Q: The target is a ferritin-like diiron domain-containing protein: MEFKKSKTLENLKAGFAGESQANRRYLYFSLKADEEGQQEISQVFRSTADGETAHAFGHLKYLATVGDPVTGEPIGTTEQNLKSAIAGETYEYSQMYPGFAKVARDEGFEDIAHWFEILSKAEKSHAKKYEETLGKLKTTN

The starting minibinder is: SNLTKAQKEIALKISFKEFKAAMKALEDFIRENPEDDADDPQFDAHLDRVEGLQAIVDLLMWELARQ

Co-folded model of the target and the binder:
Amino acid sequence: MEFKKSKTLENLKAGFAGESQANRRYLYFSLKADEEGQQEISQVFRSTADGETAHAFGHLKYLATVGDPVTGEPIGTTEQNLKSAIAGETYEYSQMYPGFAKVARDEGFEDIAHWFEILSKAEKSHAKKYEETLGKLKTTN
Amino acid sequence: SNLTKAQKEIALKISFKEFKAAMKALEDFIRENPEDDADDPQFDAHLDRVEGLQAIVDLLMWELARQ
Repeated sequence: MEFKKSKTLENLKAGFAGESQANRRYLYFSLKADEEGQQEISQVFRSTADGETAHAFGHLKYLATVGDPVTGEPIGTTEQNLKSAIAGETYEYSQMYPGFAKVARDEGFEDIAHWFEILSKAEKSHAKKYEETLGKLKTTN
Repeated sequence: SNLTKAQKEIALKISFKEFKAAMKALEDFIRENPEDDADDPQFDAHLDRVEGLQAIVDLLMWELARQ
């Protein structure tokens, strides 16, 4: 069976997404534990979060052989990675977050709609930085 | 880093408090300037401060995780 068409590939994508989310969730929990004066518990969250990063990179190593798990674009070289990041950021600012903001506003969640609009602008800023960086890479190579 | 664990914990508390304040300032700026372009130097300044403080918080959390 080809890896590209396998259930194992889909499981790697799910694992990568889950481990990446766990990393940010555990760091978020760590910050709350710190605010409560629970430094020892906060350290447990930080330590396990660091482990989840290693797991996520382990999954990504296999995923990279078929492309970026988010954009589907080829990845590996810095040029490829920049192009994939630009594709991801461009989708996020031009379609995903504006669409999310519209839905949130239609449903009456104005503060959340505002949050999505801020993120859309931030992702556009990131896309611009990556585009400039890609331009510099191509003119120096 | 040369910072002790105790110094890193203090720095983390300060940096995270500043991060939350920077996030609120960015939200307020956009609410007051809803048509602002992503190329606006003022938007970039707010975004850079938020992301810079997040990076400091992340670094301190990472260093503390390994102590």

A: Every structure and binding verdict here comes from prediction, not measurement.

Q: Binder Leu26 rests against target Ile118, while binder Arg31 pairs with target Asp111 and touches His114. True or false: Leu26 to Trp with Arg31 to Tyr would boost affinity.

A: False; predicted affinity stays level. Trp26 reaches target Ala122 as well as Ile118, but Tyr31 loses the salt bridge and only grazes target His114. The gains and losses may cancel.

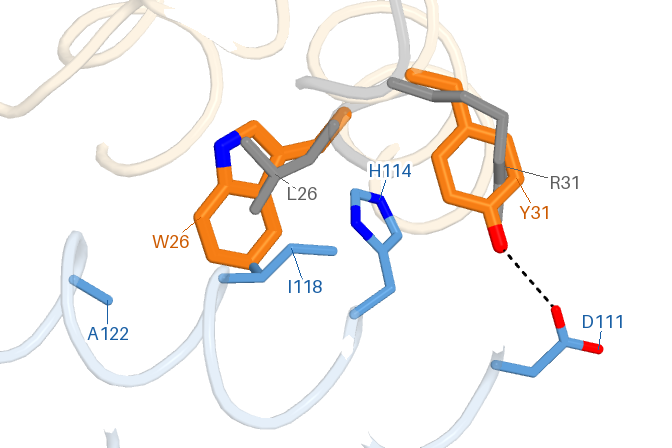
Leu26 to Trp and Arg31 to Tyr, with old side chains gray, new ones orange, and target Asp111, His114, Ile118 and Ala122 blue. Each close-up shows one of several predicted models, with close polar atoms joined by dashes; the description keeps to bonds found in a majority of the models.

Q: Binder Pro34 grazes target Lys121, and binder Arg66 forms a salt bridge with target Asp50. Does a mutant with Pro34 to Asp and Arg66 to His bind less or more avidly?

A: About equally avidly, by prediction. Asp34 finds no lasting contact, while His66 hydrogen-bonds to target Asp50, perhaps making up for the salt bridge.

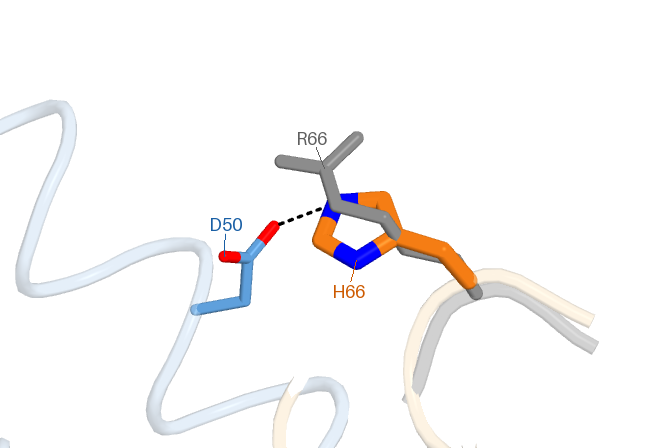
Arg66 to His beside target Asp50.

Q: Binder Ala38, in the loop, touches target Lys124. Binder Ala65, in helix 2, meets target Arg46 and makes a backbone hydrogen bond to Gln43. Will the target be bound less tightly after Ala38 to Trp and Ala65 to Gln?

A: Yes, predicted binding is weaker. No reliable bound structure emerges, so crowding by the larger side chains is only a guess.

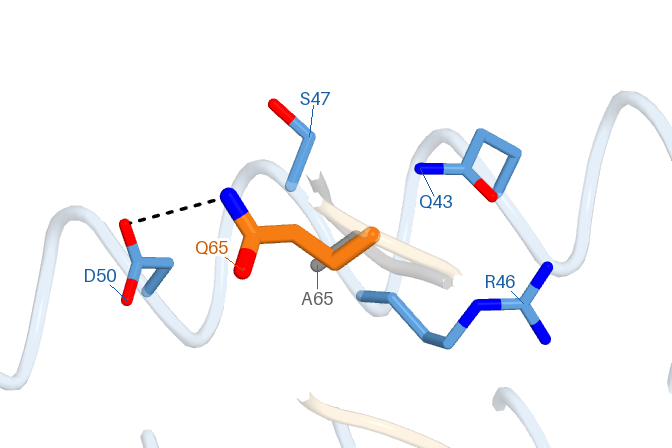
Ala65 to Gln near target Gln43, Arg46, Ser47 and Asp50.

Q: Binder Glu9 pairs with target Arg46 but lies near the like-charged Asp34. Binder Leu64 leans on that arginine, its backbone bonding to target Gln43. Is Glu9 to Ile with Leu64 to Phe an upgrade?

A: No, it's a predicted downgrade, and the new contacts are uncertain. Either the missing charge or the bulky ring could be responsible.

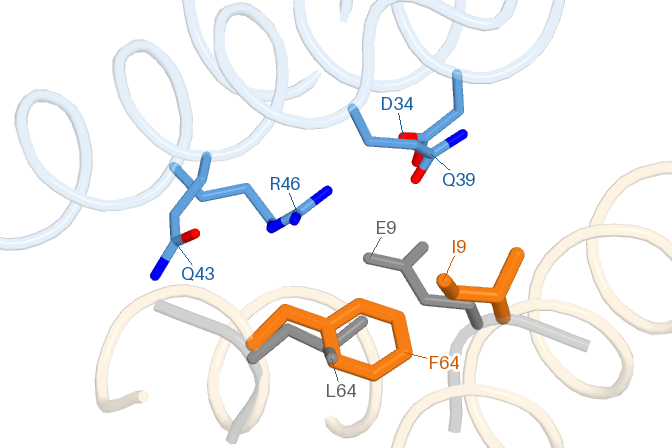
Glu9 to Ile and Leu64 to Phe near target Asp34, Gln39, Gln43 and Arg46.

Q: Would you expect Leu64 to Phe with Arg66 to Phe, replacing partners of target Arg46 and Asp50, to destabilise the complex?

A: Yes, it is likely destabilised, and the binder cannot be placed reliably. Phe64 is common to two weakened mutants, making it a suspect, though Phe66 also leaves target Asp50 without that polar partner.

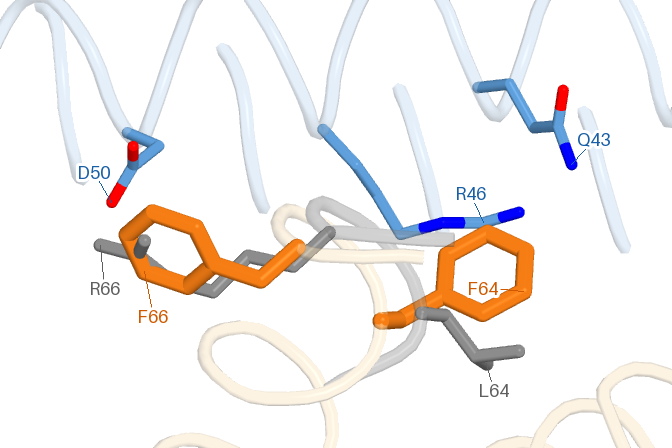
Leu64 to Phe and Arg66 to Phe near target Gln43, Arg46 and Asp50.

Q: Binder Ile30 contacts target His114 and Ile118, and binder Met61 lies against target Leu27, Leu31 and Arg46. How would you describe the impact of Ile30 to Val with Met61 to Gln?

A: Positive, the prediction says, so this becomes the parent sequence. Val30 additionally touches target Lys121. Gln61 keeps both leucine contacts and hydrogen-bonds to target Ser30 and the Leu27 backbone, while binder Glu9 trades target Asp34 and Arg46 for Gln39. An amide may suit this partly polar patch, but either substitution could supply the gain.

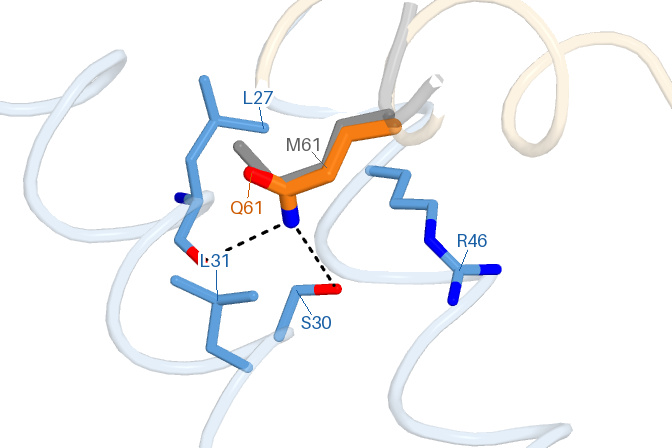
Met61 to Gln among target Leu27, Ser30, Leu31 and Arg46.

Q: Binder Arg31 and Arg66 pair with target Asp111 and Asp50, respectively. True or false: Arg31 to Phe with Arg66 to Lys would raise affinity.

A: False; computed affinity holds steady. Lys66 preserves its salt bridge, while Phe31 merely brushes target His114. Binder Glu9 regains target Arg46, possibly offsetting the lost pairing.

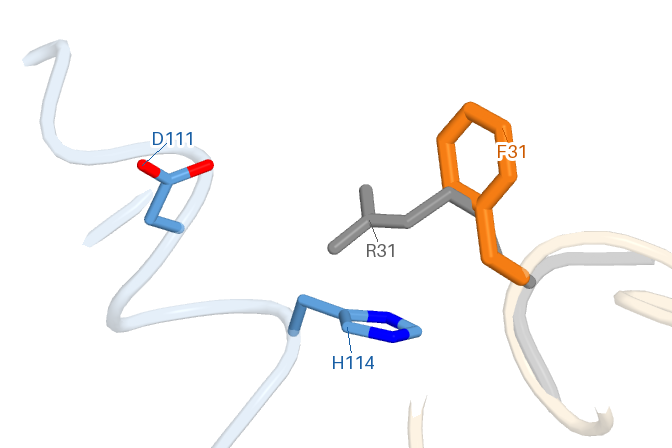
Arg31 to Phe beside target Asp111 and His114.

Q: Binder Phe16 sits on target Leu31, and binder Leu64 on target Arg46. With Phe16 to Met and Leu64 to Glu, is binding less or more avid than for the parent sequence?

A: Far less avid in the prediction, with no trustworthy bound arrangement. Glutamate could in principle pair with the arginine, but leucine's nonpolar contact may matter more. Losing the ring at binder position 16 could contribute.

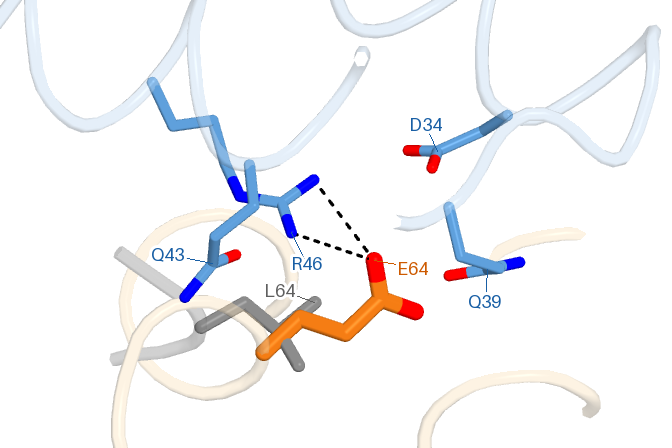
Leu64 to Glu near target Asp34, Gln39, Gln43 and Arg46.

Q: Binder Asp58 forms a salt bridge with target Arg24. Will binding loosen after Asp58 to Glu, together with Phe16 to Val next to target Leu31?

A: No, it is predicted to be about as tight. Val16 hardly reaches target Leu31, and binder Gln61 loses target Ser30 and Leu31. Glu58 keeps the salt bridge, which may count for more than those contacts.

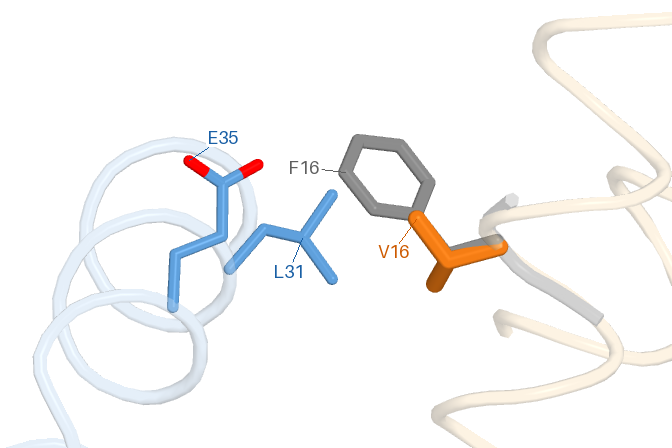
Phe16 to Val beside target Leu31 and Glu35.

Q: Binder Asp36 skims target Lys121, while binder Leu64 engages target Gln43 and Arg46. Is Asp36 to Glu with Leu64 to Tyr an upgrade?

A: No, it's modelled as a downgrade. Glu36 gains a backbone hydrogen bond to target Lys121. Tyr64 stays on target Arg46 but loses the Gln43 bond, and binder Gln61 loses target Ser30. An aromatic ring again seems a poor replacement for this leucine.

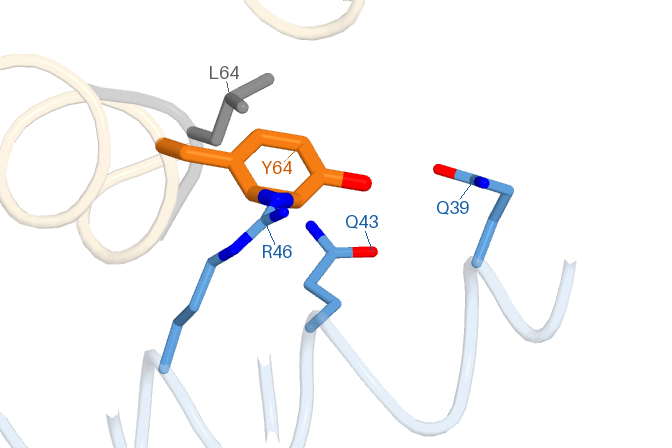
Leu64 to Tyr near target Gln39, Gln43 and Arg46.

Q: In the binder's loop, Ala38 touches target Lys124 and Asp39 pairs with target Lys128. Would Ala38 to Thr with Asp39 to Glu destabilise the complex?

A: No, predicted stability stays about the same. Thr38 adds contact with target Lys121 and Glu39 retains the salt bridge, so these modest changes probably preserve the loop's role.

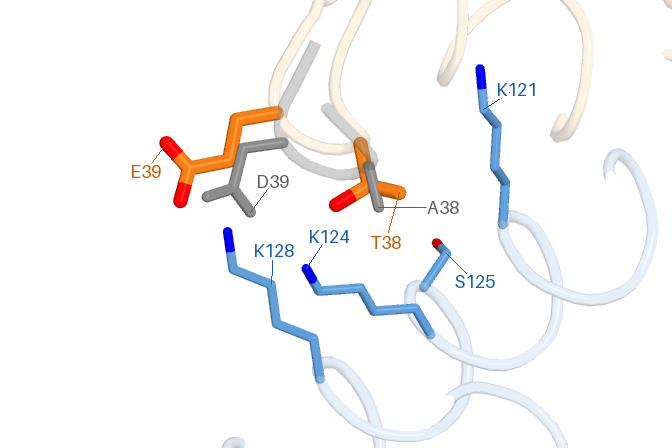
Ala38 to Thr and Asp39 to Glu near target Lys121, Lys124, Ser125 and Lys128.

Q: Binder Phe16 meets target Leu31, and binder Gln61 hydrogen-bonds to target Leu27 and Ser30. What is the impact of Phe16 to Tyr with Gln61 to Met?

A: Negligible, by prediction. Tyr16 keeps its leucine contact, and Met61 lies against target Leu27, Leu31 and Arg46 without the hydrogen bonds. Either those bonds matter little or the tyrosine compensates.

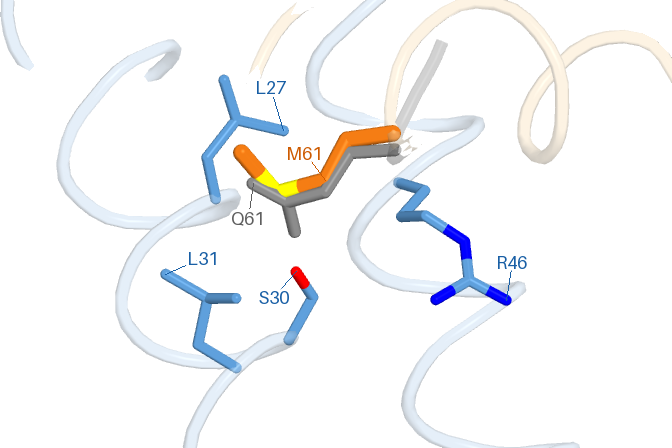
Gln61 to Met among target Leu27, Ser30, Leu31 and Arg46.

Q: Binder Gln61 also touches target Leu31, and binder Ala65 sits by target Arg46. True or false: Gln61 to Ile with Ala65 to Leu would boost affinity.

A: False; predicted affinity falls, and the contacts are unresolved. Branched isoleucine may fit poorly, or the binder may have little room at position 65, where enlargement has accompanied a loss before.

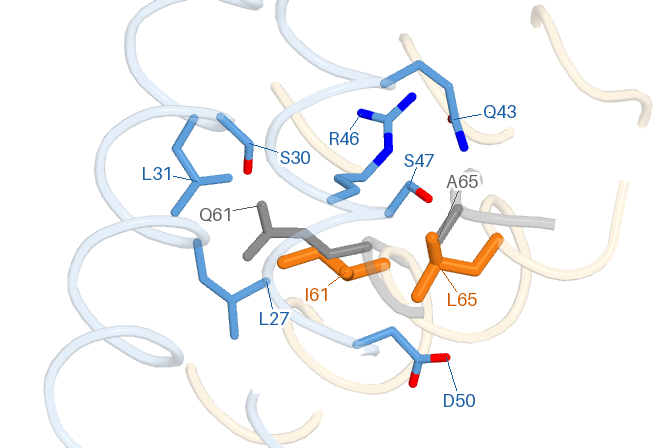
Gln61 to Ile and Ala65 to Leu near target Leu27, Ser30, Leu31, Gln43, Arg46, Ser47 and Asp50.

Q: Binder Leu26 contacts target Ile118, and binder Asp58 pairs with target Arg24. Does Leu26 to Tyr with Asp58 to Trp make binding less or more avid?

A: Much less avid, as computed, with no dependable structure. Since an earlier mutant tolerates a large ring at binder position 26, losing the acid is the likelier cause.

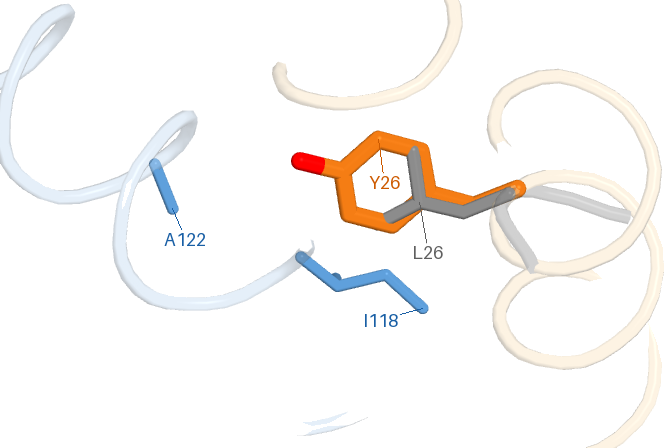
Leu26 to Tyr beside target Ile118 and Ala122.

Q: Binder Phe43 lies against target Lys121 and Ala122. Will the target be held less tightly after Phe43 to Tyr, plus Asp58 to Asn opposite target Arg24?

A: Yes, far less tightly in the prediction, and the binder's placement is uncertain. Asparagine keeps roughly aspartate's shape without its charge, again implicating the salt bridge, though the added tyrosine hydroxyl could also hurt.

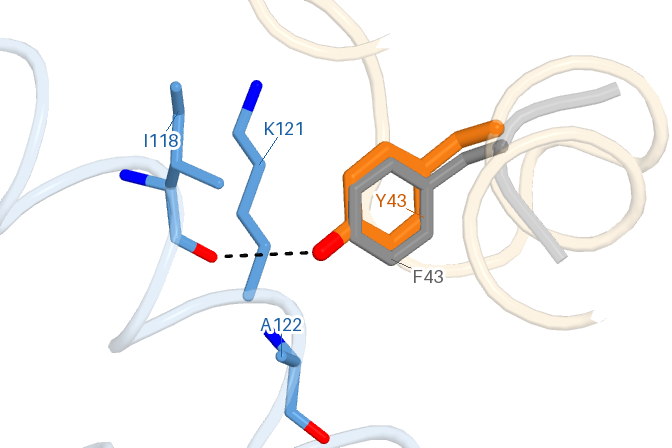
Phe43 to Tyr near target Ile118, Lys121 and Ala122.

Q: Binder Phe16 rests on target Leu31, and binder Asp36 just reaches target Lys121. Is Phe16 to Tyr with Asp36 to Ala an upgrade?

A: Yes, a predicted upgrade, and both substitutions join the parent sequence. Tyr16 spans target Leu31 and Glu35. Binder Pro34 and Ala36 make backbone hydrogen bonds to target Lys121, and binder Ala38 meets target Ser125, although binder Gln61 loses target Ser30. A better-seated loop may explain it, possibly helped by the tyrosine.

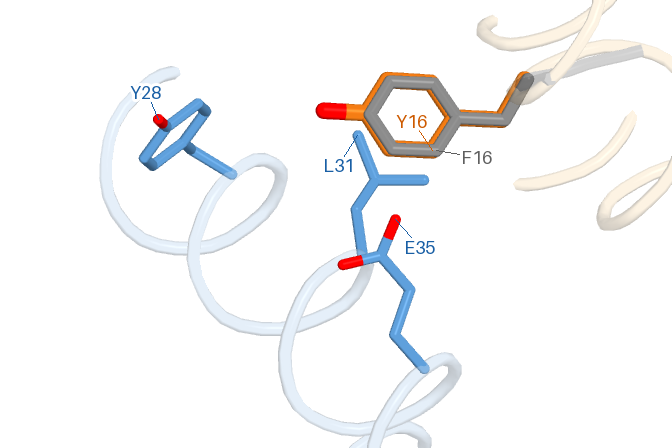
Phe16 to Tyr near target Tyr28, Leu31 and Glu35.

Q: Binder Met23 touches target Trp115, and binder Arg66 pairs with target Asp50. Would you expect Met23 to Val with Arg66 to Gln to destabilise the complex?

A: No, it is predicted to be stabilised, and this becomes the parent sequence. Val23 still touches the tryptophan, and Gln66 hydrogen-bonds to the aspartate. The contacts alone don't explain the gain.

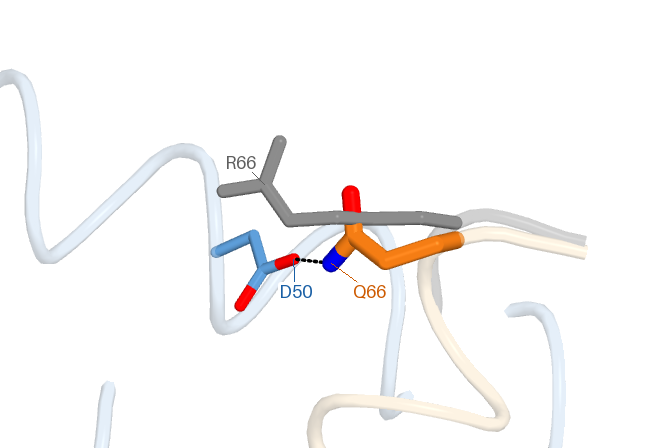
Arg66 to Gln beside target Asp50.

Q: Binder Gln61 contacts target Leu27 and Leu31, and binder Leu64 contacts target Gln43 and Arg46. How do Gln61 to Ile and Leu64 to Asp affect binding?

A: Very negatively, by prediction. Ile61 touches target Leu31 and Arg46 but loses Leu27. Asp64 forms a salt bridge with target Arg46 but loses Gln43, and binder Gln66 releases target Asp50. The new charge pair apparently cannot replace the lost hydrogen bonds and leucine's nonpolar surface.

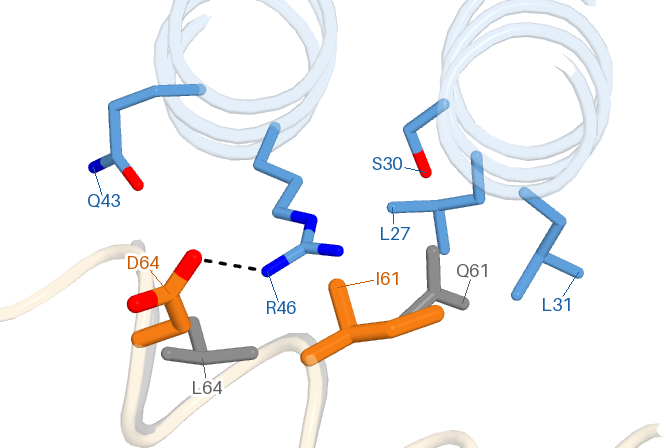
Gln61 to Ile and Leu64 to Asp near target Leu27, Ser30, Leu31, Gln43 and Arg46.

Q: Which design comes out best overall?

A: The one carrying Phe16 to Tyr, Met23 to Val, Ile30 to Val, Asp36 to Ala, Met61 to Gln and Arg66 to Gln, predicted to bind far better than the start. Its sequence is: SNLTKAQKEIALKISYKEFKAAVKALEDFVRENPEADADDPQFDAHLDRVEGLQAIVDLLQWELAQQ

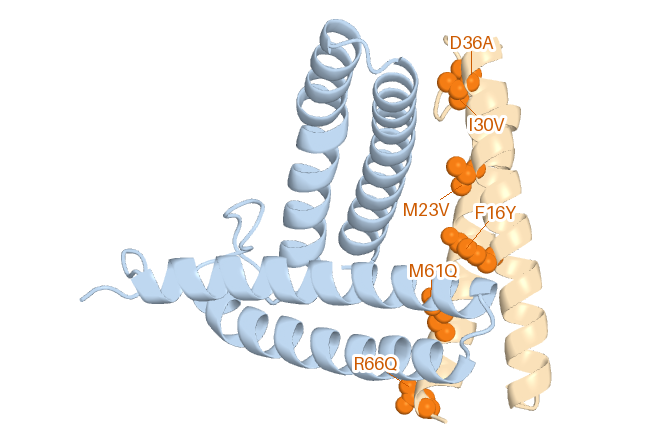
The final complex, with the target pale blue, the binder pale orange and side chains that differ from the start as orange spheres.

Q: What does this target want from a binder?

A: The predictions favor nonpolar contacts flanked by charge pairs. Binder Val23, Leu26, Val30, Phe43 and Leu47 cover the patch around target Trp115, Ile118 and Ala122, while the loop offers backbone hydrogen bonds and acids to target Lys121, Lys124 and Lys128. Binder Tyr16 and Gln61 cover target Leu31.

Along the binder's second helix, they favor an acid at 58 for target Arg24, leucine at 64 and alanine at 65 against target Arg46, and a hydrogen-bond donor at 66 for target Asp50. They disfavor mutants that remove the charge at 58, put isoleucine at 61, place an aromatic or acid at 64, or enlarge 65. Because the substitutions come in pairs, each single-position preference remains an inference.